# A nanobody against a carboxypeptidase-like regulatory domain

The starting design is a 113-residue nanobody (VHH) that lies across several strands and adjoining loops of its target, a carboxypeptidase-like regulatory domain-containing protein from Parasphingorhabdus sp. Every structure here, and every gain, loss or tie, comes from computation and not from measurement.

Target sequence: MNEPDLLIKGQVVGEDGHGIGQALVTVEGSVNFPEIAMITDDAGNFSVRLPLGDCTLQASAPDKRHGSLKICPRSGASFRIIVR

Starting nanobody: QVQLQESGGGLVQPGGSLRLSCAASGTGSLSKLMGWYRQAPGKERELVASIFSRGYTSYAESVEGRFTISRDNVKNTLYLQMNSLKPEDTAMYYCRDFLDDSWGQGTQVTVSS

This is the structural model for those sequences.
Amino acid sequence: MNEPDLLIKGQVVGEDGHGIGQALVTVEGSVNFPEIAMITDDAGNFSVRLPLGDCTLQASAPDKRHGSLKICPRSGASFRIIVR
Amino acid sequence: QVQLQESGGGLVQPGGSLRLSCAASGTGSLSKLMGWYRQAPGKERELVASIFSRGYTSYAESVEGRFTISRDNVKNTLYLQMNSLKPEDTAMYYCRDFLDDSWGQGTQVTVSS
């Protein structure tokens, strides 16, 4: 691994802005990107260490809502994924 | 559409172990992203564990170190090995296919003295 990892924080929310707990957040990147999955807490929060570079976060809520967000991880960044 | 059927639940004493199975049938196989949820009476469903087709796993903090999710892609079967069971693990356990949004019917796990 030639690139440093960054701690990324985020929240999964519904269209009404409320956090969605117990959702699965996965990360998709290049073919060499590590398989990463996180579980949101009751308020929809998650954190994960990601390598530098573009990737896509995917969220799957227990009620079958889904959301996707392309990100470029940066120090101190936080992100919101809206599920619909 | 995959159909999911859980089995392996039952009554067990605290400290005991159970192994849950989730068999996939129909025209499909287990998708690349599978998981187990549980729901205790009066509570919302809780995501317990997930697994990718290549074997990478993720766990809720409440079960990490005690539960192990695994899959057998040849048998199209998802497993949950539950060790060091506690009364708070009592719940209906559901298998979920995250890509197909399929749920099983559930299998009851009861941990009681």

Residues are numbered sequentially along each chain, without an antibody numbering scheme. Target Leu24 sits on a strand, surrounded by the binder's Leu33, Leu47, Ser50 and Phe98. The binder's CDR2 follows the target from Glu35 to Ala37, while CDR3 meets the stretch from Ser60 to His66. The framework also takes part: binder Tyr37, Glu46 and Leu47 gather around target Gln22, and binder Tyr37 and Trp103 rest against target Pro62.

Each candidate adds one binder mutation to the current lead, which at first is the starting design.

## CDR1 and CDR2

Q: Does Lys32Ala reduce the binder's affinity for the target?

A: Yes, predicted affinity falls sharply. Lys32, in CDR1, only grazes target Glu28, yet the alanine candidate has no reliable placement on the target. So light a contact does not explain the loss, though the lysine may offer longer-range charge attraction or support its own loop. Lys32 stays.

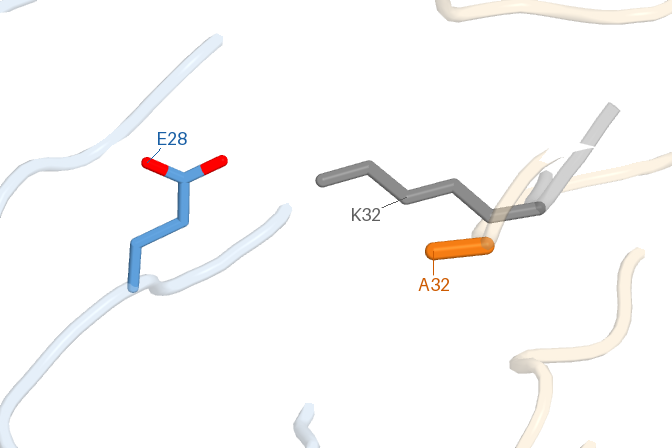
Lys32Ala beside target Glu28, with the old side chain in gray, the new one in orange and target residues in blue. These views use one predicted model apiece and draw its polar contacts as dashes; the discussion ignores those that don't recur across predictions.

Q: What does Tyr56Asn mean for target engagement?

A: Engagement is predicted to stay about the same. In CDR2, Tyr56 lies against target Glu35 and Ile36. Asparagine gives up Ile36 but still touches Glu35 and adds a hydrogen bond to its backbone, which may offset the lost ring. With no clear gain, the current lead keeps tyrosine.

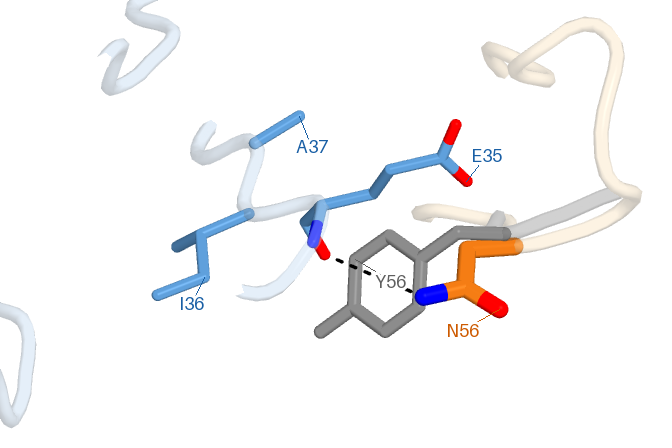
Tyr56Asn with target Glu35, Ile36 and Ala37.

Q: Would Ser50Ile be a step backward for this binder?

A: Yes, modelled binding worsens greatly. Ser50 of CDR2 sits against target Leu24. Isoleucine might seem a natural partner for a leucine, but no convincing complex emerges, suggesting that its branched bulk does not fit. The mutation is dropped.

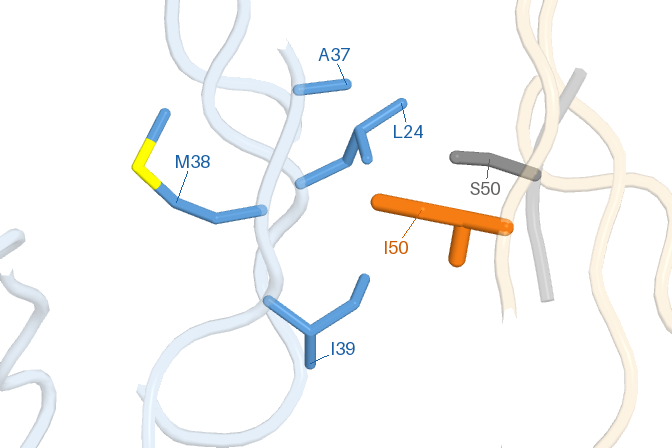
Ser50Ile with target Leu24, Ala37, Met38 and Ile39.

Q: Does Tyr56Arg lower affinity for the target?

A: Yes, computed affinity decreases. The tyrosine's contacts with target Glu35 and Ile36 give way to an uncertain binding mode. A nearby glutamate does not guarantee a salt bridge, and the long, charged arginine may be hard to seat along this loop. Tyr56 remains.

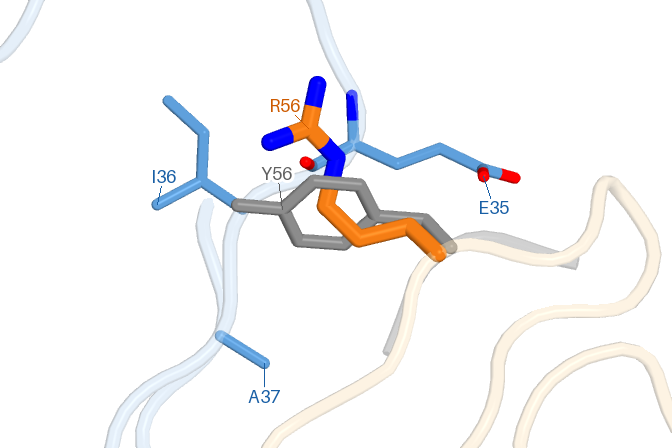
Tyr56Arg with target Glu35, Ile36 and Ala37.

## CDR3 and CDR2 across the target's strands

Q: What is the consequence of Phe98Leu for target engagement?

A: Much weaker engagement is expected. Phe98, in CDR3, spans target Leu24 and Ser60 on separate strands. Leucine is also hydrophobic, but this candidate cannot be placed with confidence, so the ring's breadth and flat shape probably matter. The current lead is unchanged.

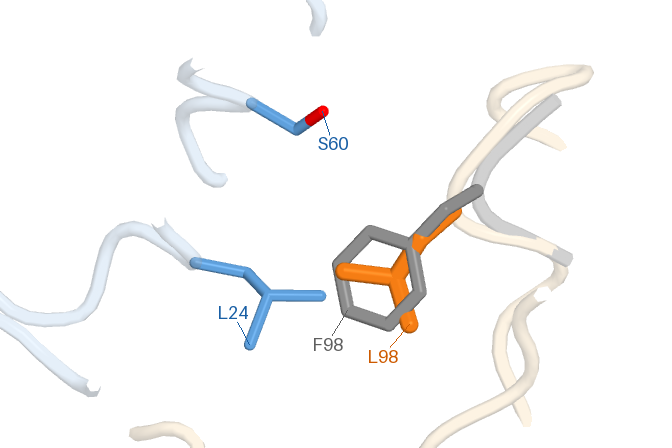
Phe98Leu laid onto the current lead's pose, with target Leu24 and Ser60.

Q: Would Phe52Val set this binder back?

A: Yes, predicted binding is far worse. From CDR2, Phe52 reaches target Thr26, Glu35, Ile36 and Ala37, linking the strands to the neighbouring loop. Valine yields no dependable complex, plausibly because it is too short to cross that space. It is not kept.

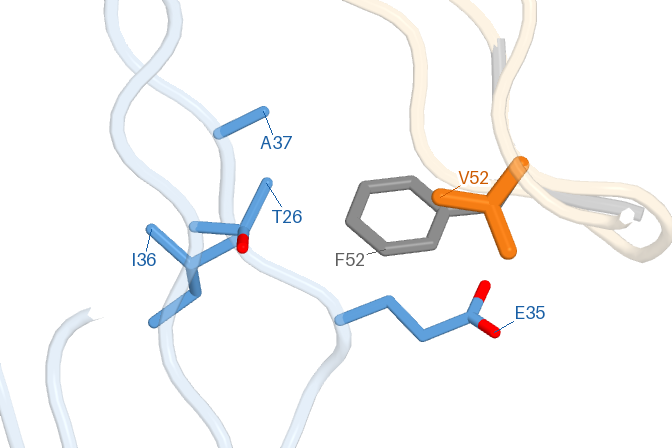
Phe52Val overlaid on the current lead's pose, with target Thr26, Glu35, Ile36 and Ala37.

Q: Does Asp101Gln reduce the binder's affinity?

A: Yes, modelled affinity drops steeply. Asp101 of CDR3 lies against target Lys64 and His66, hydrogen bonding to the lysine through its own backbone and to the histidine through its side chain. With glutamine, the binding mode is unresolved. Lost negative charge beside these basic residues, extra length, or both could be responsible. Asp101 stays.

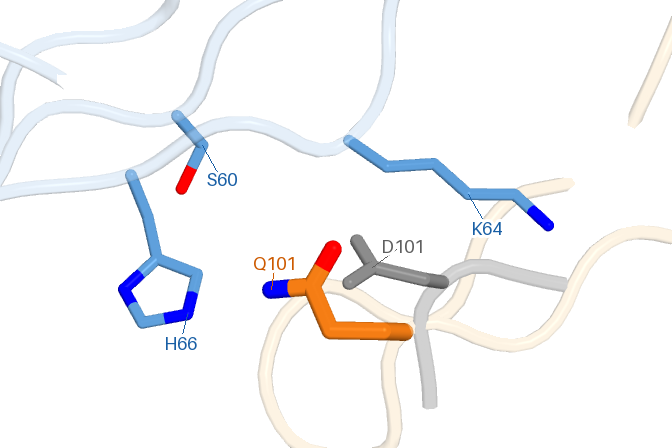
Asp101Gln with target Ser60, Lys64 and His66.

Q: How does Arg54Asn affect target engagement?

A: Engagement is predicted to be much weaker. Arg54, in CDR2, rests against target Glu35, placing a positive charge near a negative one. The shorter, neutral asparagine leaves no trustworthy pose, which suggests that reach or charge is needed here. Arginine is retained.

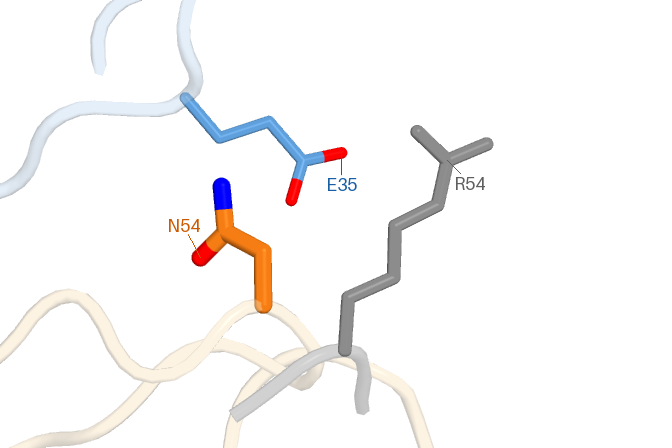
Arg54Asn beside target Glu35.

Q: Would Arg96Ala be a step backward?

A: Yes, computed binding worsens by a wide margin. Arg96 of CDR3 donates a hydrogen bond to the backbone of target Ala61. Alanine's side chain cannot do this, and the candidate finds no well-defined position. The arginine likely helps to hold CDR3 against the target, and it stays.

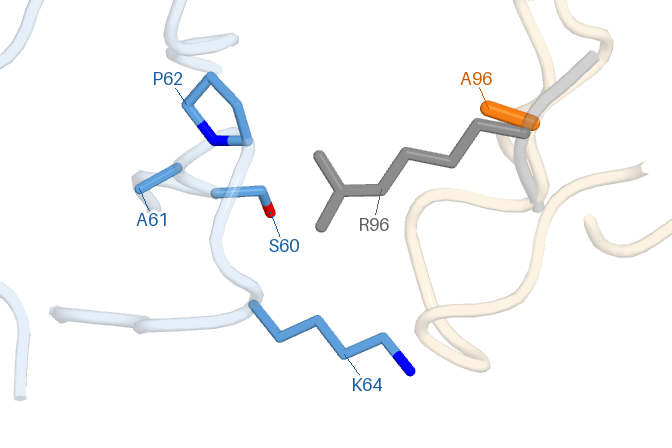
Arg96Ala laid onto the current lead's pose, with target Ser60, Ala61, Pro62 and Lys64.

Q: Does Ser50Trp cost the binder affinity?

A: Yes, predicted affinity decreases greatly. The largest side chain replaces the small serine next to target Leu24, and no credible complex results. Together with the isoleucine result, this points to a lack of room. The current lead stands.

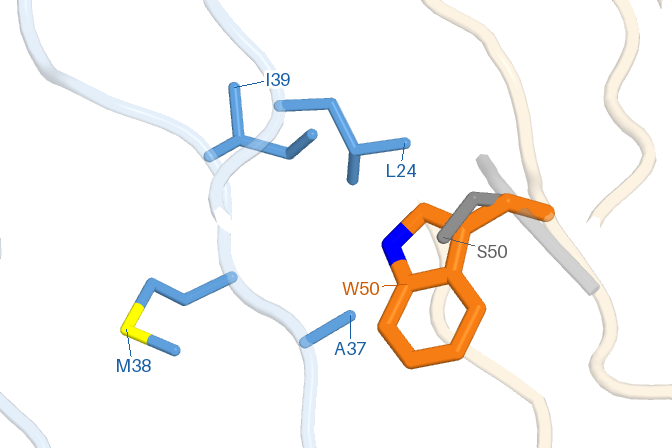
Ser50Trp with target Leu24, Ala37, Met38 and Ile39.

## CDR2 along the target's Glu35 loop and adjoining strand

Q: What does Phe52Met mean for target engagement?

A: Stronger engagement is predicted. Methionine keeps the contacts with target Thr26, Glu35 and Ile36, though not Ala37. Its binder neighbours also gain hydrogen bonds to Glu35: Ser53 through its side chain, Arg54 and Tyr56 through their backbones. A long but flexible side chain may fill the space while letting CDR2 settle closer to the target loop. This candidate becomes the current lead.

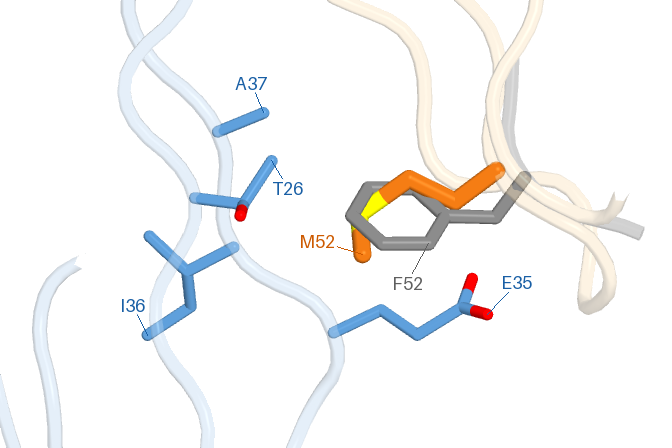
Phe52Met with target Thr26, Glu35, Ile36 and Ala37.

Q: Would Ser58Gly be a step backward for this binder?

A: Yes, modelled binding is far poorer. Ser58 of CDR2 hydrogen bonds to the backbone of target Ala37, whereas the glycine candidate has no reliable pose. Glycine removes the whole side chain and loosens the backbone, so the loss cannot be pinned on the hydrogen bond alone. The mutation is discarded.

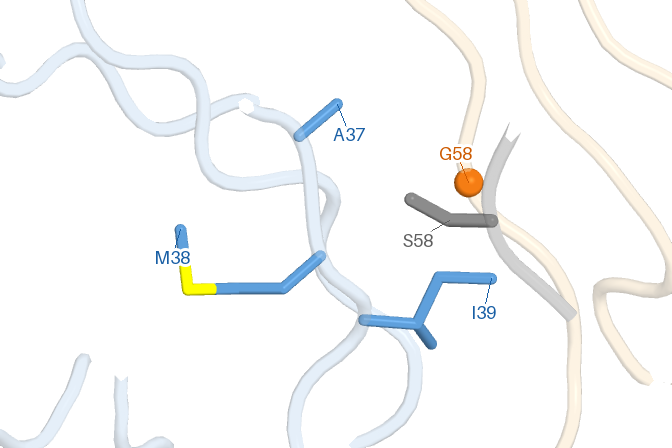
Ser58Gly with target Ala37, Met38 and Ile39.

Q: Does Arg54Gly reduce affinity for the target?

A: Yes, computed affinity falls sharply. In the current lead, Arg54 forms a salt bridge with target Glu35, bonds to it through its own backbone too, and hydrogen bonds to the backbone of target Phe33. Glycine leaves the placement uncertain. As with asparagine, losing the long, positive side chain is the likely cause. Arg54 stays.

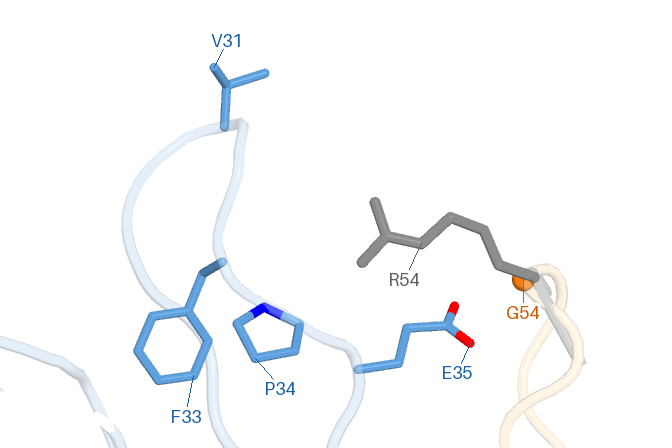
Arg54Gly overlaid on the current lead's pose, with target Val31, Phe33, Pro34 and Glu35.

## The surface around target Leu24 and Ile39

Q: What is the consequence of Ser50Asn for target engagement?

A: Weaker engagement is expected. Asparagine touches target Leu24 just as serine does, so the contacts alone do not explain the decline. A larger, polar amide may be awkward to bury beside a leucine. It is not carried forward.

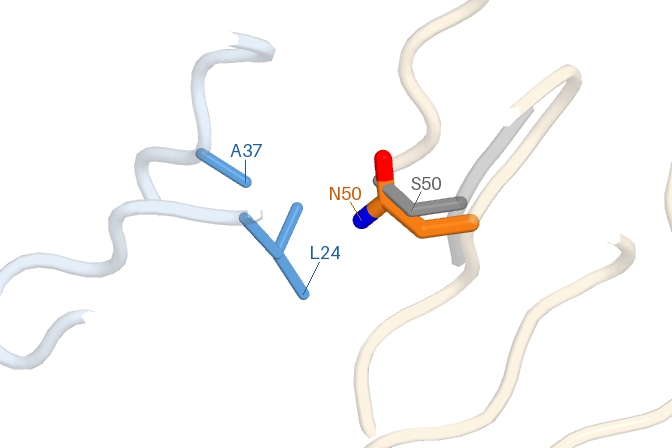
Ser50Asn with target Leu24 and Ala37.

Q: Would Phe98Thr set this binder back?

A: Yes, predicted binding worsens greatly. The ring that covers target Leu24 and Ser60 becomes a small, partly polar side chain, and no convincing complex remains. Threonine probably covers too little of this surface. Phe98 is retained.

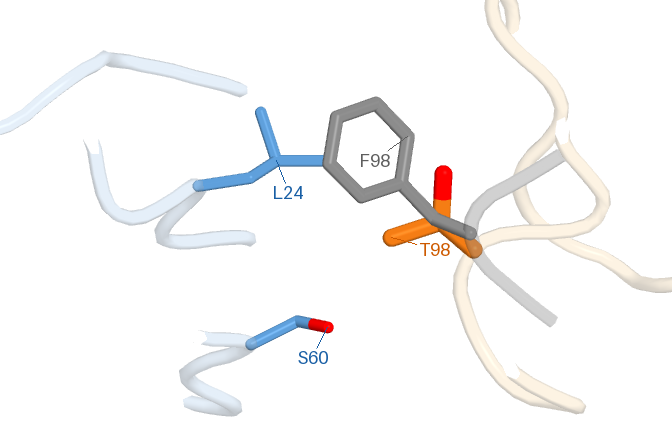
Phe98Thr with target Leu24 and Ser60.

Q: Does Ser58Thr reduce the binder's affinity?

A: No, predicted affinity increases. Serine's hydrogen bond to the backbone of target Ala37 disappears, and threonine instead leans against target Ile39. Its extra methyl group plausibly suits that hydrophobic neighbour. Read alongside glycine, this suggests that filling the space matters more than that particular bond. Thr58 joins Met52 in the current lead.

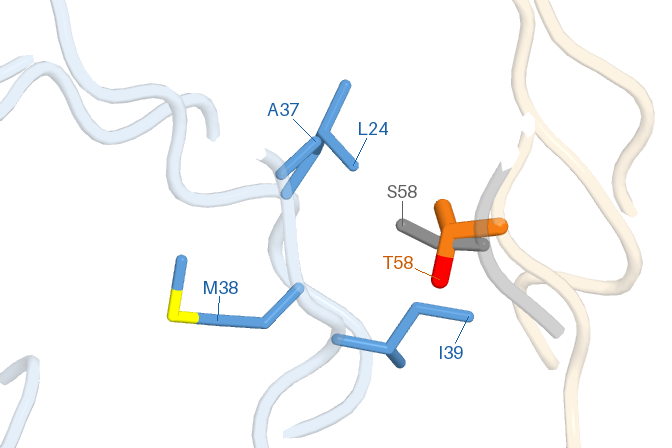
Ser58Thr with target Leu24, Ala37, Met38 and Ile39.

Q: How does Ser50Ala affect target engagement?

A: Modelled engagement is stronger. The contact with target Leu24 persists, so the explanation has to be inferred from chemistry. Alanine stays small, unlike isoleucine, tryptophan and asparagine, and sheds a hydroxyl that may be costly to bury against leucine. The current lead now carries Ala50 as well.

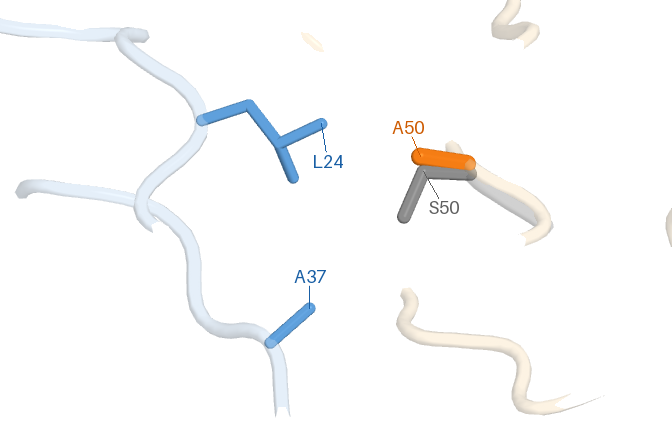
Ser50Ala with target Leu24 and Ala37.

Q: Would Phe98Gln be a step backward for this binder?

A: Yes, computed binding is far worse. Glutamine still touches target Leu24 and trades the ring's contact with target Ser60 for a hydrogen bond. Binder Arg96 also gains a bond to Ser60, and binder Tyr56 one to the backbone of target Ala37. However, binder Tyr37 loses its bond to the backbone of target Gln22, binder Asp101 loses its backbone bond to target Lys64, and binder Trp103 leaves target Pro62. The ring may help to seat this whole side of the interface, a role the new bonds do not seem to replace. Phe98 stays.

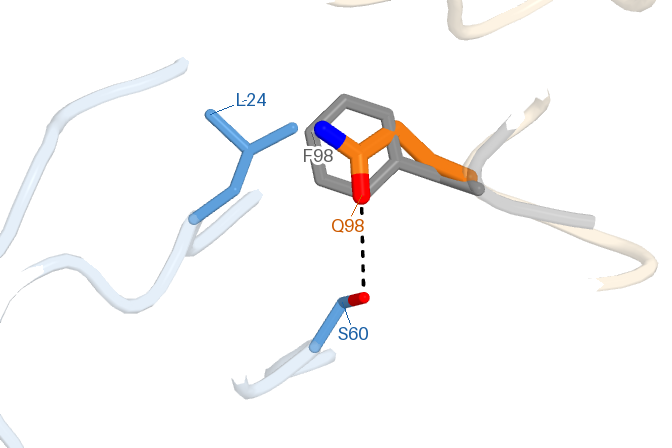
Phe98Gln with target Leu24 and Ser60.

## The whole interface

The best design overall is Ser50Ala/Phe52Met/Ser58Thr, with all three mutations in CDR2. It is predicted to bind far better than the starting design, and its interface is modelled with confidence.

Final nanobody: QVQLQESGGGLVQPGGSLRLSCAASGTGSLSKLMGWYRQAPGKERELVAAIMSRGYTTYAESVEGRFTISRDNVKNTLYLQMNSLKPEDTAMYYCRDFLDDSWGQGTQVTVSS

In this complex, binder residues Ser53 through Tyr56 each hydrogen bond to target Glu35 through their backbones. Binder Met52 and Thr58 both touch target Ala37, and the starting framework and CDR3 contacts are all present.

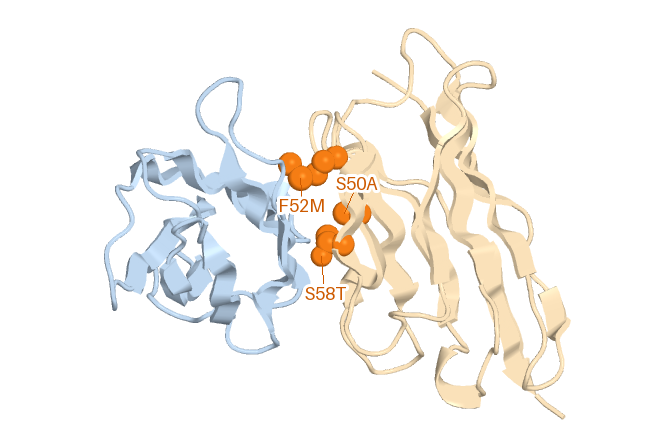
The final complex, with the target in pale blue, the binder in pale orange and the side chains that differ from the start as orange spheres.

## What this target wants from a binder

Around target Leu24 and Ile39, the predictions favor closely fitted nonpolar contact: a small alanine at binder position 50, the phenylalanine ring at 98 and threonine at 58. They disfavor anything tried at 50 that is larger than serine, glycine at 58, and leucine, threonine or glutamine at 98.

Along the target's Glu35 loop, they favor a long, flexible methionine at binder position 52 and a positive arginine at 54, with the CDR2 backbone supplying hydrogen bonds. Short side chains fare poorly at both positions. Position 56 accepts tyrosine or asparagine, but does less well with arginine.

Near target Ala61, Lys64 and His66, the predictions favor keeping the binder's charged, hydrogen-bonding Arg96 and Asp101. They also favor Lys32 in CDR1 despite its slight contact, although each of these three preferences rests on a single substitution. The framework contacts with target Gln22 and Pro62 are not tested directly, but they appear in both the starting and final models and are sensible to preserve.